Q: The target is an ArsR/SmtB family transcription factor from an unclassified Ruegeria.

Target sequence: MEKCQRFGWSQQTANRRCTLQEQMKEHVQEVASFAKAMAHPGRFQILLRLMEGEKNVSDLCRDLSMPQAGCSQQLIRLRLEGLVAARRNGREIYYSISDDRVRRLIVAIHDILRNEESTQ

Starting minibinder: MKLLRRIRVRNAASAEDAAKEAARRAKRAILRTGAPQAFLFLLKTDDEGNYDVEVYAIDPEDYDEDDEQYEFYLGEVGAGVYGALVNPNYLQ

Computed backbone of the complex, before any changes:
């Protein structure tokens, strides 16, 4: 009885937890920066609009009712973190999501929220 | 965010050089703000080396903790329009 409790559930679970912590250890700073860049309401709204495809700055500012200075602040932050890219096309600059992890996370969040609405 | 200063920079070699010159000329206004830790510069150019620069104080509510870590970052945000995030602790 005492021998089984010492080796049972906890050993396999402990190995999984230790392995996950070890695998994630070298990514902690990267993950924290990634999550933080998305956690601002203005930046998240920009990313949601870019899920629909490329947008220029004028369209983003108008769609989100953001002054140009505020929109510019958030776009530059997103570029700094590598989450969006800018592409020049003639006289316009278009932004797009450049990190597929952003798209995947937004979809995951949407799925979580949709499930919560279904159970409530 | 609060507009602190409008600065015309002439004969700059780049938007980066224009932003650095604007920061030098706005230093006193930046130091007088007393609250924000970072600033946004919005630069508009005629593509002939001249820049109209608006210097904004970023509200504390819009700070990320990372504002203390980055020094000076500039990017084109529209055709002939650049934004720069400027931390005065690293701009000398």

A: All structures and binding outcomes here are computational predictions, and none has been measured.

Q: The binder's Glu76 forms a salt bridge with target Arg88, rests against Ile93, and makes backbone hydrogen bonds with Arg79 and Tyr95. Is Glu76Asp a downgrade from the parent, meaning the best design so far?

A: No, it is predicted to be a lateral move, so the parent stays. Aspartate keeps those contacts, and binder Ala79 gains a backbone hydrogen bond with target Arg91. The shorter acid apparently does the same job.

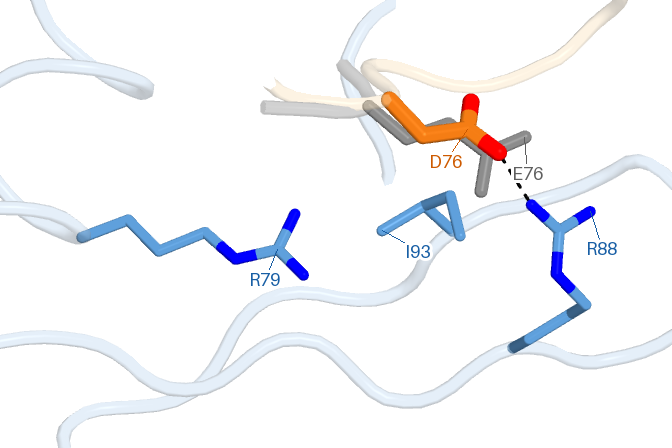
Glu76Asp, with the old side chain in gray, the new one in orange, and target Arg79, Arg88 and Ile93 in blue. Only one of the repeated predictions is pictured each time, with dashes for its possible hydrogen bonds; the text counts only contacts that most of the models share.

Q: Asp62, in a binder loop, only grazes target His40 and Gln73. Is Asp62Asn an improvement?

A: No, it is a predicted step backward and is dropped. The design has no reliable bound pose. The negative charge may matter, but the faint contacts don't explain the loss.

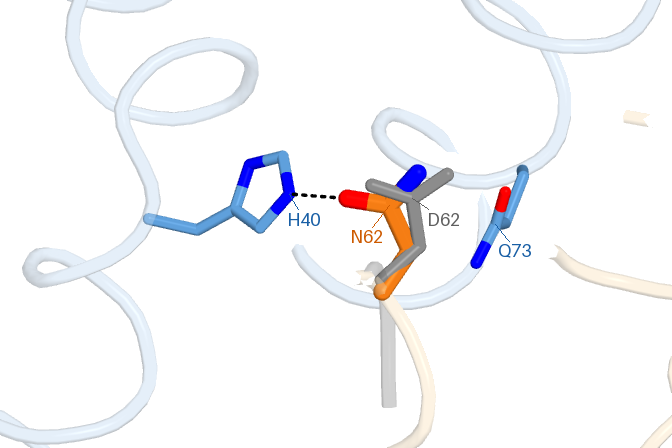
Asp62Asn beside target His40 and Gln73.

Q: Val81, on a binder strand, just brushes target Gln68. Does Val81Gln improve recognition?

A: No, modelled recognition is about the same, and valine stays. The glutamine hydrogen-bonds to target Gln68. Binder Leu85 gains contact with target Arg77, while binder Val77 loses target Ser72. The new bond may do little more than replace bonds to water.

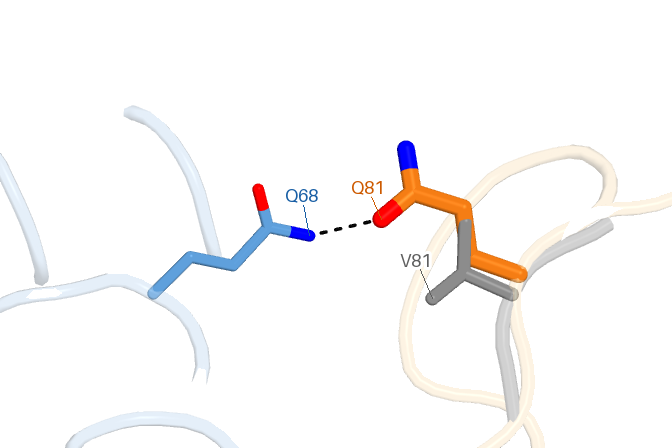
Val81Gln beside target Gln68.

Q: Asp62Ala changes the loop residue near target His40 and Gln73, and Tyr73Phe changes a strand residue lying against target Leu80. Together, good idea or bad for binding?

A: Bad idea by the prediction: binding drops sharply, no dependable pose emerges, and neither is kept. Losing the binder's Asp62 is a plausible cause, given the asparagine result, but removing the tyrosine hydroxyl could also contribute.

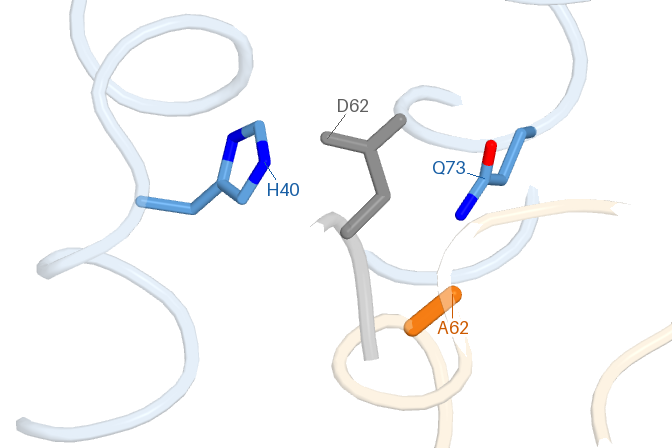
Asp62Ala, with the variant laid onto the parent's pose, near target His40 and Gln73.

Q: The binder's helical Glu65 forms a salt bridge with target Lys36, and its loop residue Ala79 skims target Arg91 and Ile93. Should Glu65Asp with Ala79Asp count as a downgrade?

A: No, predicted binding is level, and the parent stands. Asp65 scarcely reaches target Lys36, while Asp79 lies against target Arg91 and pairs with its charge. The gained salt bridge may offset the lost one.

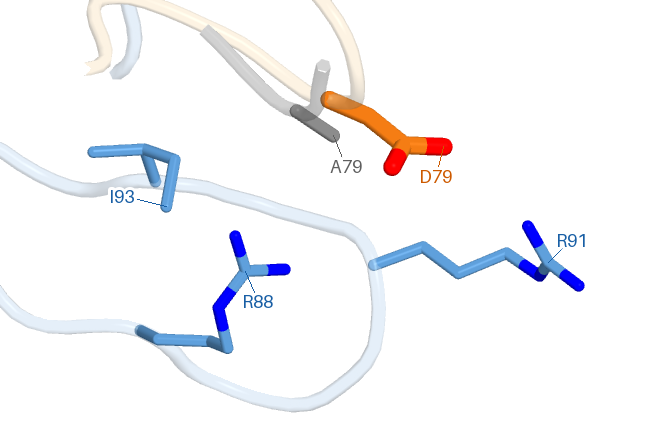
Ala79Asp with target Arg88, Arg91 and Ile93.

Q: On the binder's strands, Leu40 touches target Ala69 and Gln73, and Tyr56 touches that same alanine. Is Leu40Lys with Tyr56Glu an improvement?

A: No, it is a large predicted step backward, with no trustworthy pose, and is discarded. Charged groups are costly to strip of water, which probably makes them poor partners for this patch of target helix. Neither substitution can be blamed alone.

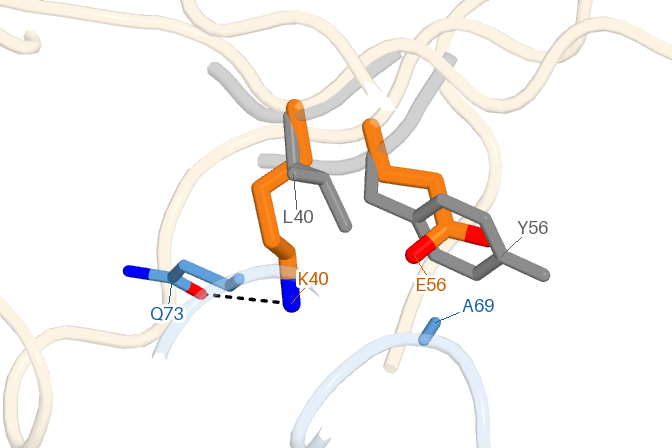
Leu40Lys and Tyr56Glu with target Ala69 and Gln73.

Q: Does Leu40Phe, at the same position facing target Ala69 and Gln73, improve recognition?

A: Yes, predicted recognition improves greatly, and this design becomes the parent. Phenylalanine keeps those contacts and also reaches target Ser72 and Ile76. The broad ring likely covers more of the helix face without burying a charge.

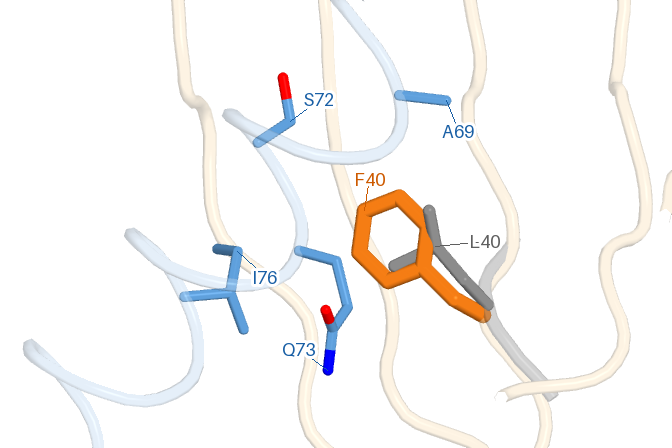
Leu40Phe with target Ala69, Ser72, Gln73 and Ile76.

Q: Val77, on a binder strand, sits against target Ser72 and Ile76. Val77Asp: good idea or bad?

A: Bad idea, as computed binding drops, so valine stays. Aspartate hydrogen-bonds to target Ser72 and Tyr95 and touches Val57, but gives up Ile76. Binder Ala79 also gains a backbone hydrogen bond with target Arg91. These polar gains probably fail to repay the lost hydrophobic packing and the cost of partly burying an acid.

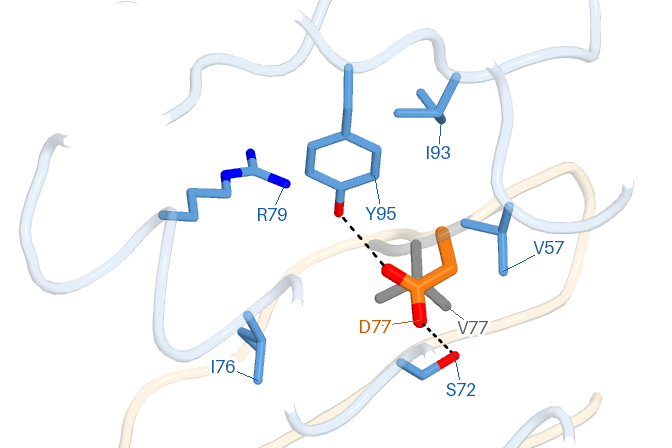
Val77Asp among target Val57, Ser72, Ile76, Arg79, Ile93 and Tyr95.

Q: In this parent, the binder's loop residue Asp64 forms a salt bridge with target Lys36 and lies near the like-charged Glu81. Its strand residue Gly83 hardly meets target Ile76. Is Asp64Glu with Gly83Pro a downgrade?

A: Yes, a large predicted downgrade, and both are dropped. Glu64 bridges to target Arg43 and Arg77, and Pro83 contacts target Ser72 and Ile76, but binder Phe40 and Val77 lose their hold on that isoleucine. Proline may crowd them out or distort the strand, though its effect isn't isolated.

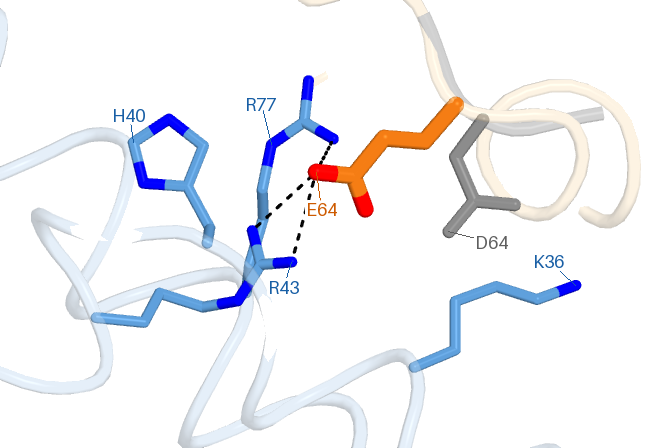
Asp64Glu with target Lys36, His40, Arg43 and Arg77.

Q: Is Gly83Ala, at that same spot near target Ile76, an improvement?

A: No, it is predicted to be on par, and glycine remains. Alanine contacts target Ile76, and binder Tyr73 reaches target Arg79. However, binder Phe40, Ile58 and Val77 lose target Ile76, Gln73 and Ser72, respectively. The added methyl seems merely to redistribute the packing.

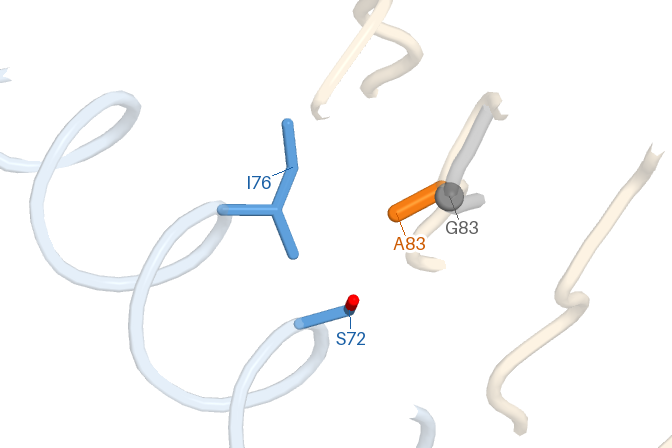
Gly83Ala with target Ser72 and Ile76.

Q: Binder Glu76 still engages target Arg79, Arg88, Ile93 and Tyr95. Does Glu76Asp improve recognition now that the binder has Phe40?

A: No, modelled recognition is again essentially unaffected, and glutamate stays. Aspartate preserves the contacts, while binder Ala79 trades packing against target Arg91 for a backbone hydrogen bond. Either acid seems to suit this site.

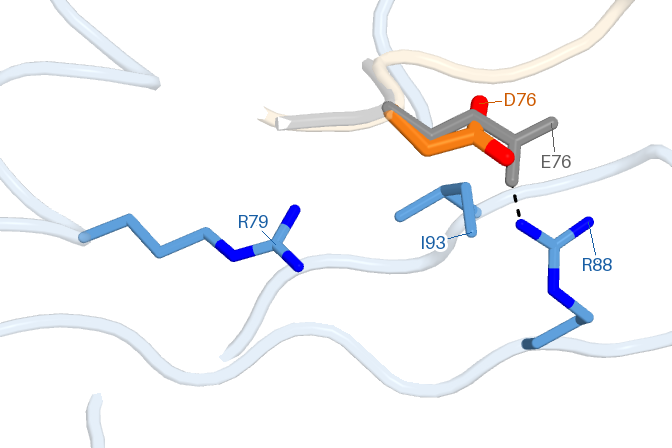
Glu76Asp with target Arg79, Arg88 and Ile93.

Q: Tyr70, in a binder loop, leans on target Leu80. Is Tyr70Asp a good idea or a bad one?

A: Neither, really. Predicted binding holds steady, and the parent is unchanged. Aspartate makes only faint contact with the leucine, which suggests that the ring's packing contributes little.

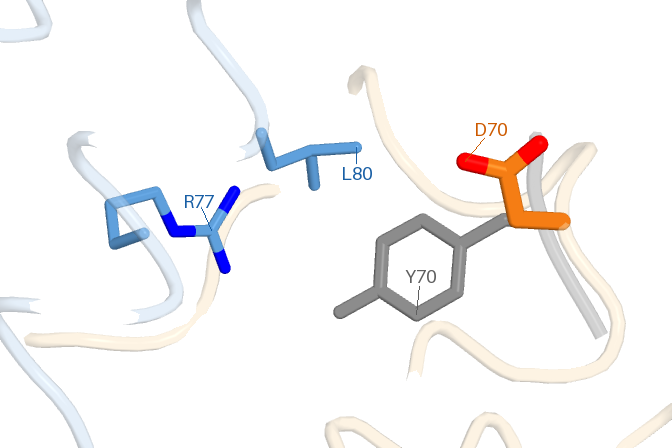
Tyr70Asp with target Arg77 and Leu80.

Q: Leu42, on a binder strand, contacts target Ala69. Should Leu42Met be considered a downgrade?

A: No, it is computed as a sideways move and isn't carried forward. Methionine touches target Gln68 as well as Ala69, but binder Lys44 loses its hydrogen bond to that glutamine. Binder Asp62 and Tyr73 gain packing against target His40 and Arg79, respectively. The changes may roughly cancel.

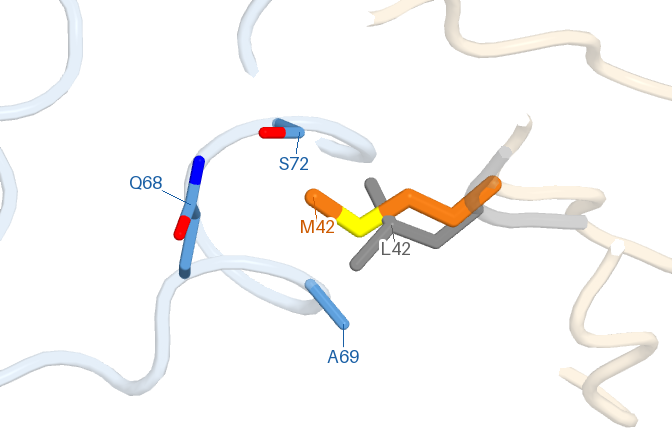
Leu42Met with target Gln68, Ala69 and Ser72.

Q: The binder's strand residue Leu85 nestles against target Ile76 and Arg77. Is Leu85Glu an improvement?

A: No, predicted binding is far worse, with no convincing pose, so leucine stays. Although an arginine is close by, the site probably needs a nonpolar side chain to cover the isoleucine.

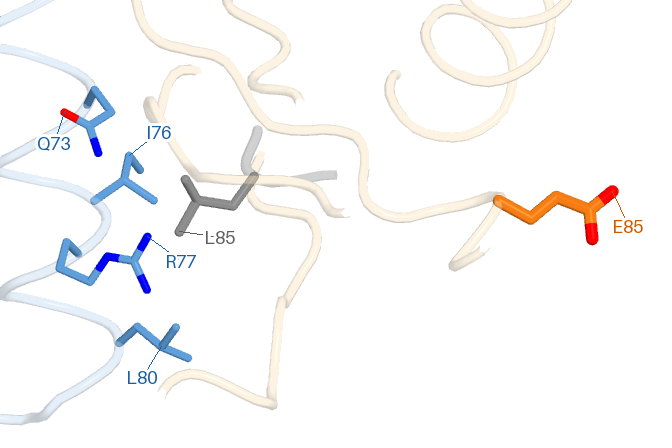
Leu85Glu, with the variant laid onto the parent's pose, near target Gln73, Ile76, Arg77 and Leu80.

Q: Asp67, in a binder helix, forms a salt bridge with target Arg77. Does Asp67Asn improve recognition?

A: Yes, predicted recognition improves, making this the new parent. Asparagine only brushes target Lys36, Arg77 and Glu81, while binder Glu68 takes over the salt bridge. Removing a charge from this very acidic stretch may ease repulsion, both within the binder and with target Glu81.

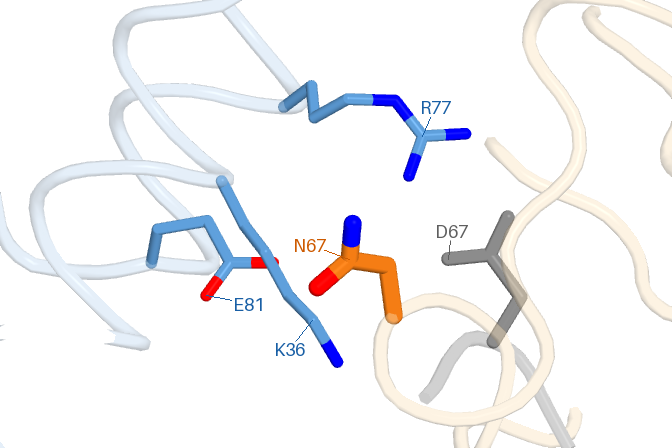
Asp67Asn, with the old binder laid onto the new pose, near target Lys36, Arg77 and Glu81.

Q: The binder's strand residue Gly75 scarcely reaches target Ile76 and Arg79, and its loop residue Ala79 rests on target Arg91. Gly75Glu with Ala79Pro: good idea or bad?

A: Good idea: predicted affinity rises, and both join the parent. Glu75 lies against target Ile76 and Arg79, forming a salt bridge with the latter, while Pro79 contacts target Arg91 and Glu92. Binder Tyr73 gains a hydrogen bond to target Arg79. Binder Asp64 replaces Glu68 as the partner of target Arg77, though it sits near target Glu81, and binder Glu76 loses its backbone hydrogen bonds to the target. Glutamate may fill a gap and proline may stiffen the loop, but the credit can't be divided.

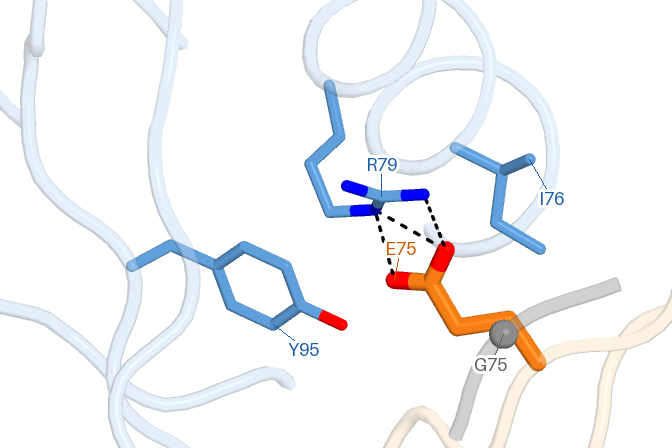
Gly75Glu with target Ile76, Arg79 and Tyr95.

Q: Binder Phe40 spans target Ala69, Ser72, Gln73 and Ile76, and binder Pro79 meets target Arg91 and Glu92. Is Phe40Leu with Pro79Glu a downgrade?

A: Yes, a predicted downgrade, and neither is kept. Leu40 retains only target Ala69 and Gln73, and Glu79 only target Arg91. Losing the ring probably hurts, given its earlier benefit alone, though replacing proline may matter too.

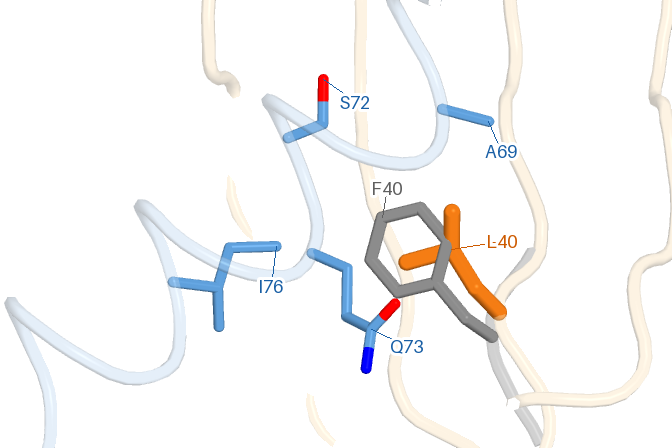
Phe40Leu with target Ala69, Ser72, Gln73 and Ile76.

Q: Which design is best overall?

A: The one carrying Leu40Phe, Asp67Asn, Gly75Glu and Ala79Pro. It is predicted to bind far better than the starting design, with a confidently modelled interface.

Its sequence: MKLLRRIRVRNAASAEDAAKEAARRAKRAILRTGAPQAFFFLLKTDDEGNYDVEVYAIDPEDYDEDNEQYEFYLEEVGPGVYGALVNPNYLQ

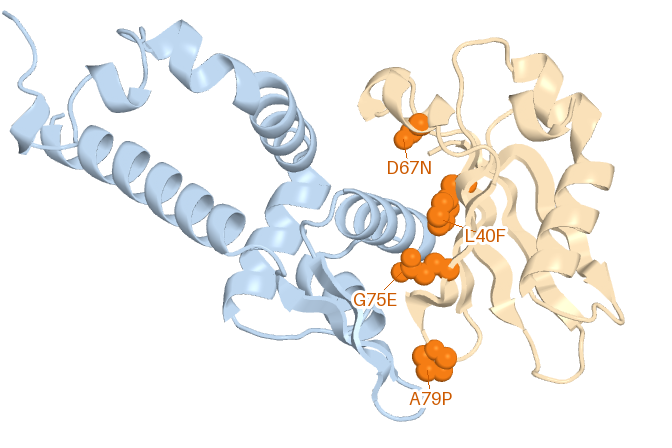
The whole final complex, with the target pale blue, the binder pale orange, and side chains that differ from the start as orange spheres.

Q: What does this target want from a binder?

A: The predictions favor nonpolar coverage of the target helix around Ala69, Ser72, Gln73 and Ile76. On the binder, that means an aromatic ring at position 40, supported by hydrophobic Val77 and Leu85, with glycine or alanine at 83.

Around that patch, they favor acids facing the target's basic residues: binder Glu75 at target Arg79, either acid at binder position 76 for target Arg88, and binder Asp64 and Asp66 at target Lys36. The binder's Glu75 and Pro79 are supported only as a pair. Charge depends on position, since the binder fares better with aspartate at 62 but neutral asparagine at 67.

The predictions argue against charges in the hydrophobic patch, even when they bring new hydrogen bonds, and against changes that pull both Phe40 and Val77 of the binder away from target Ile76.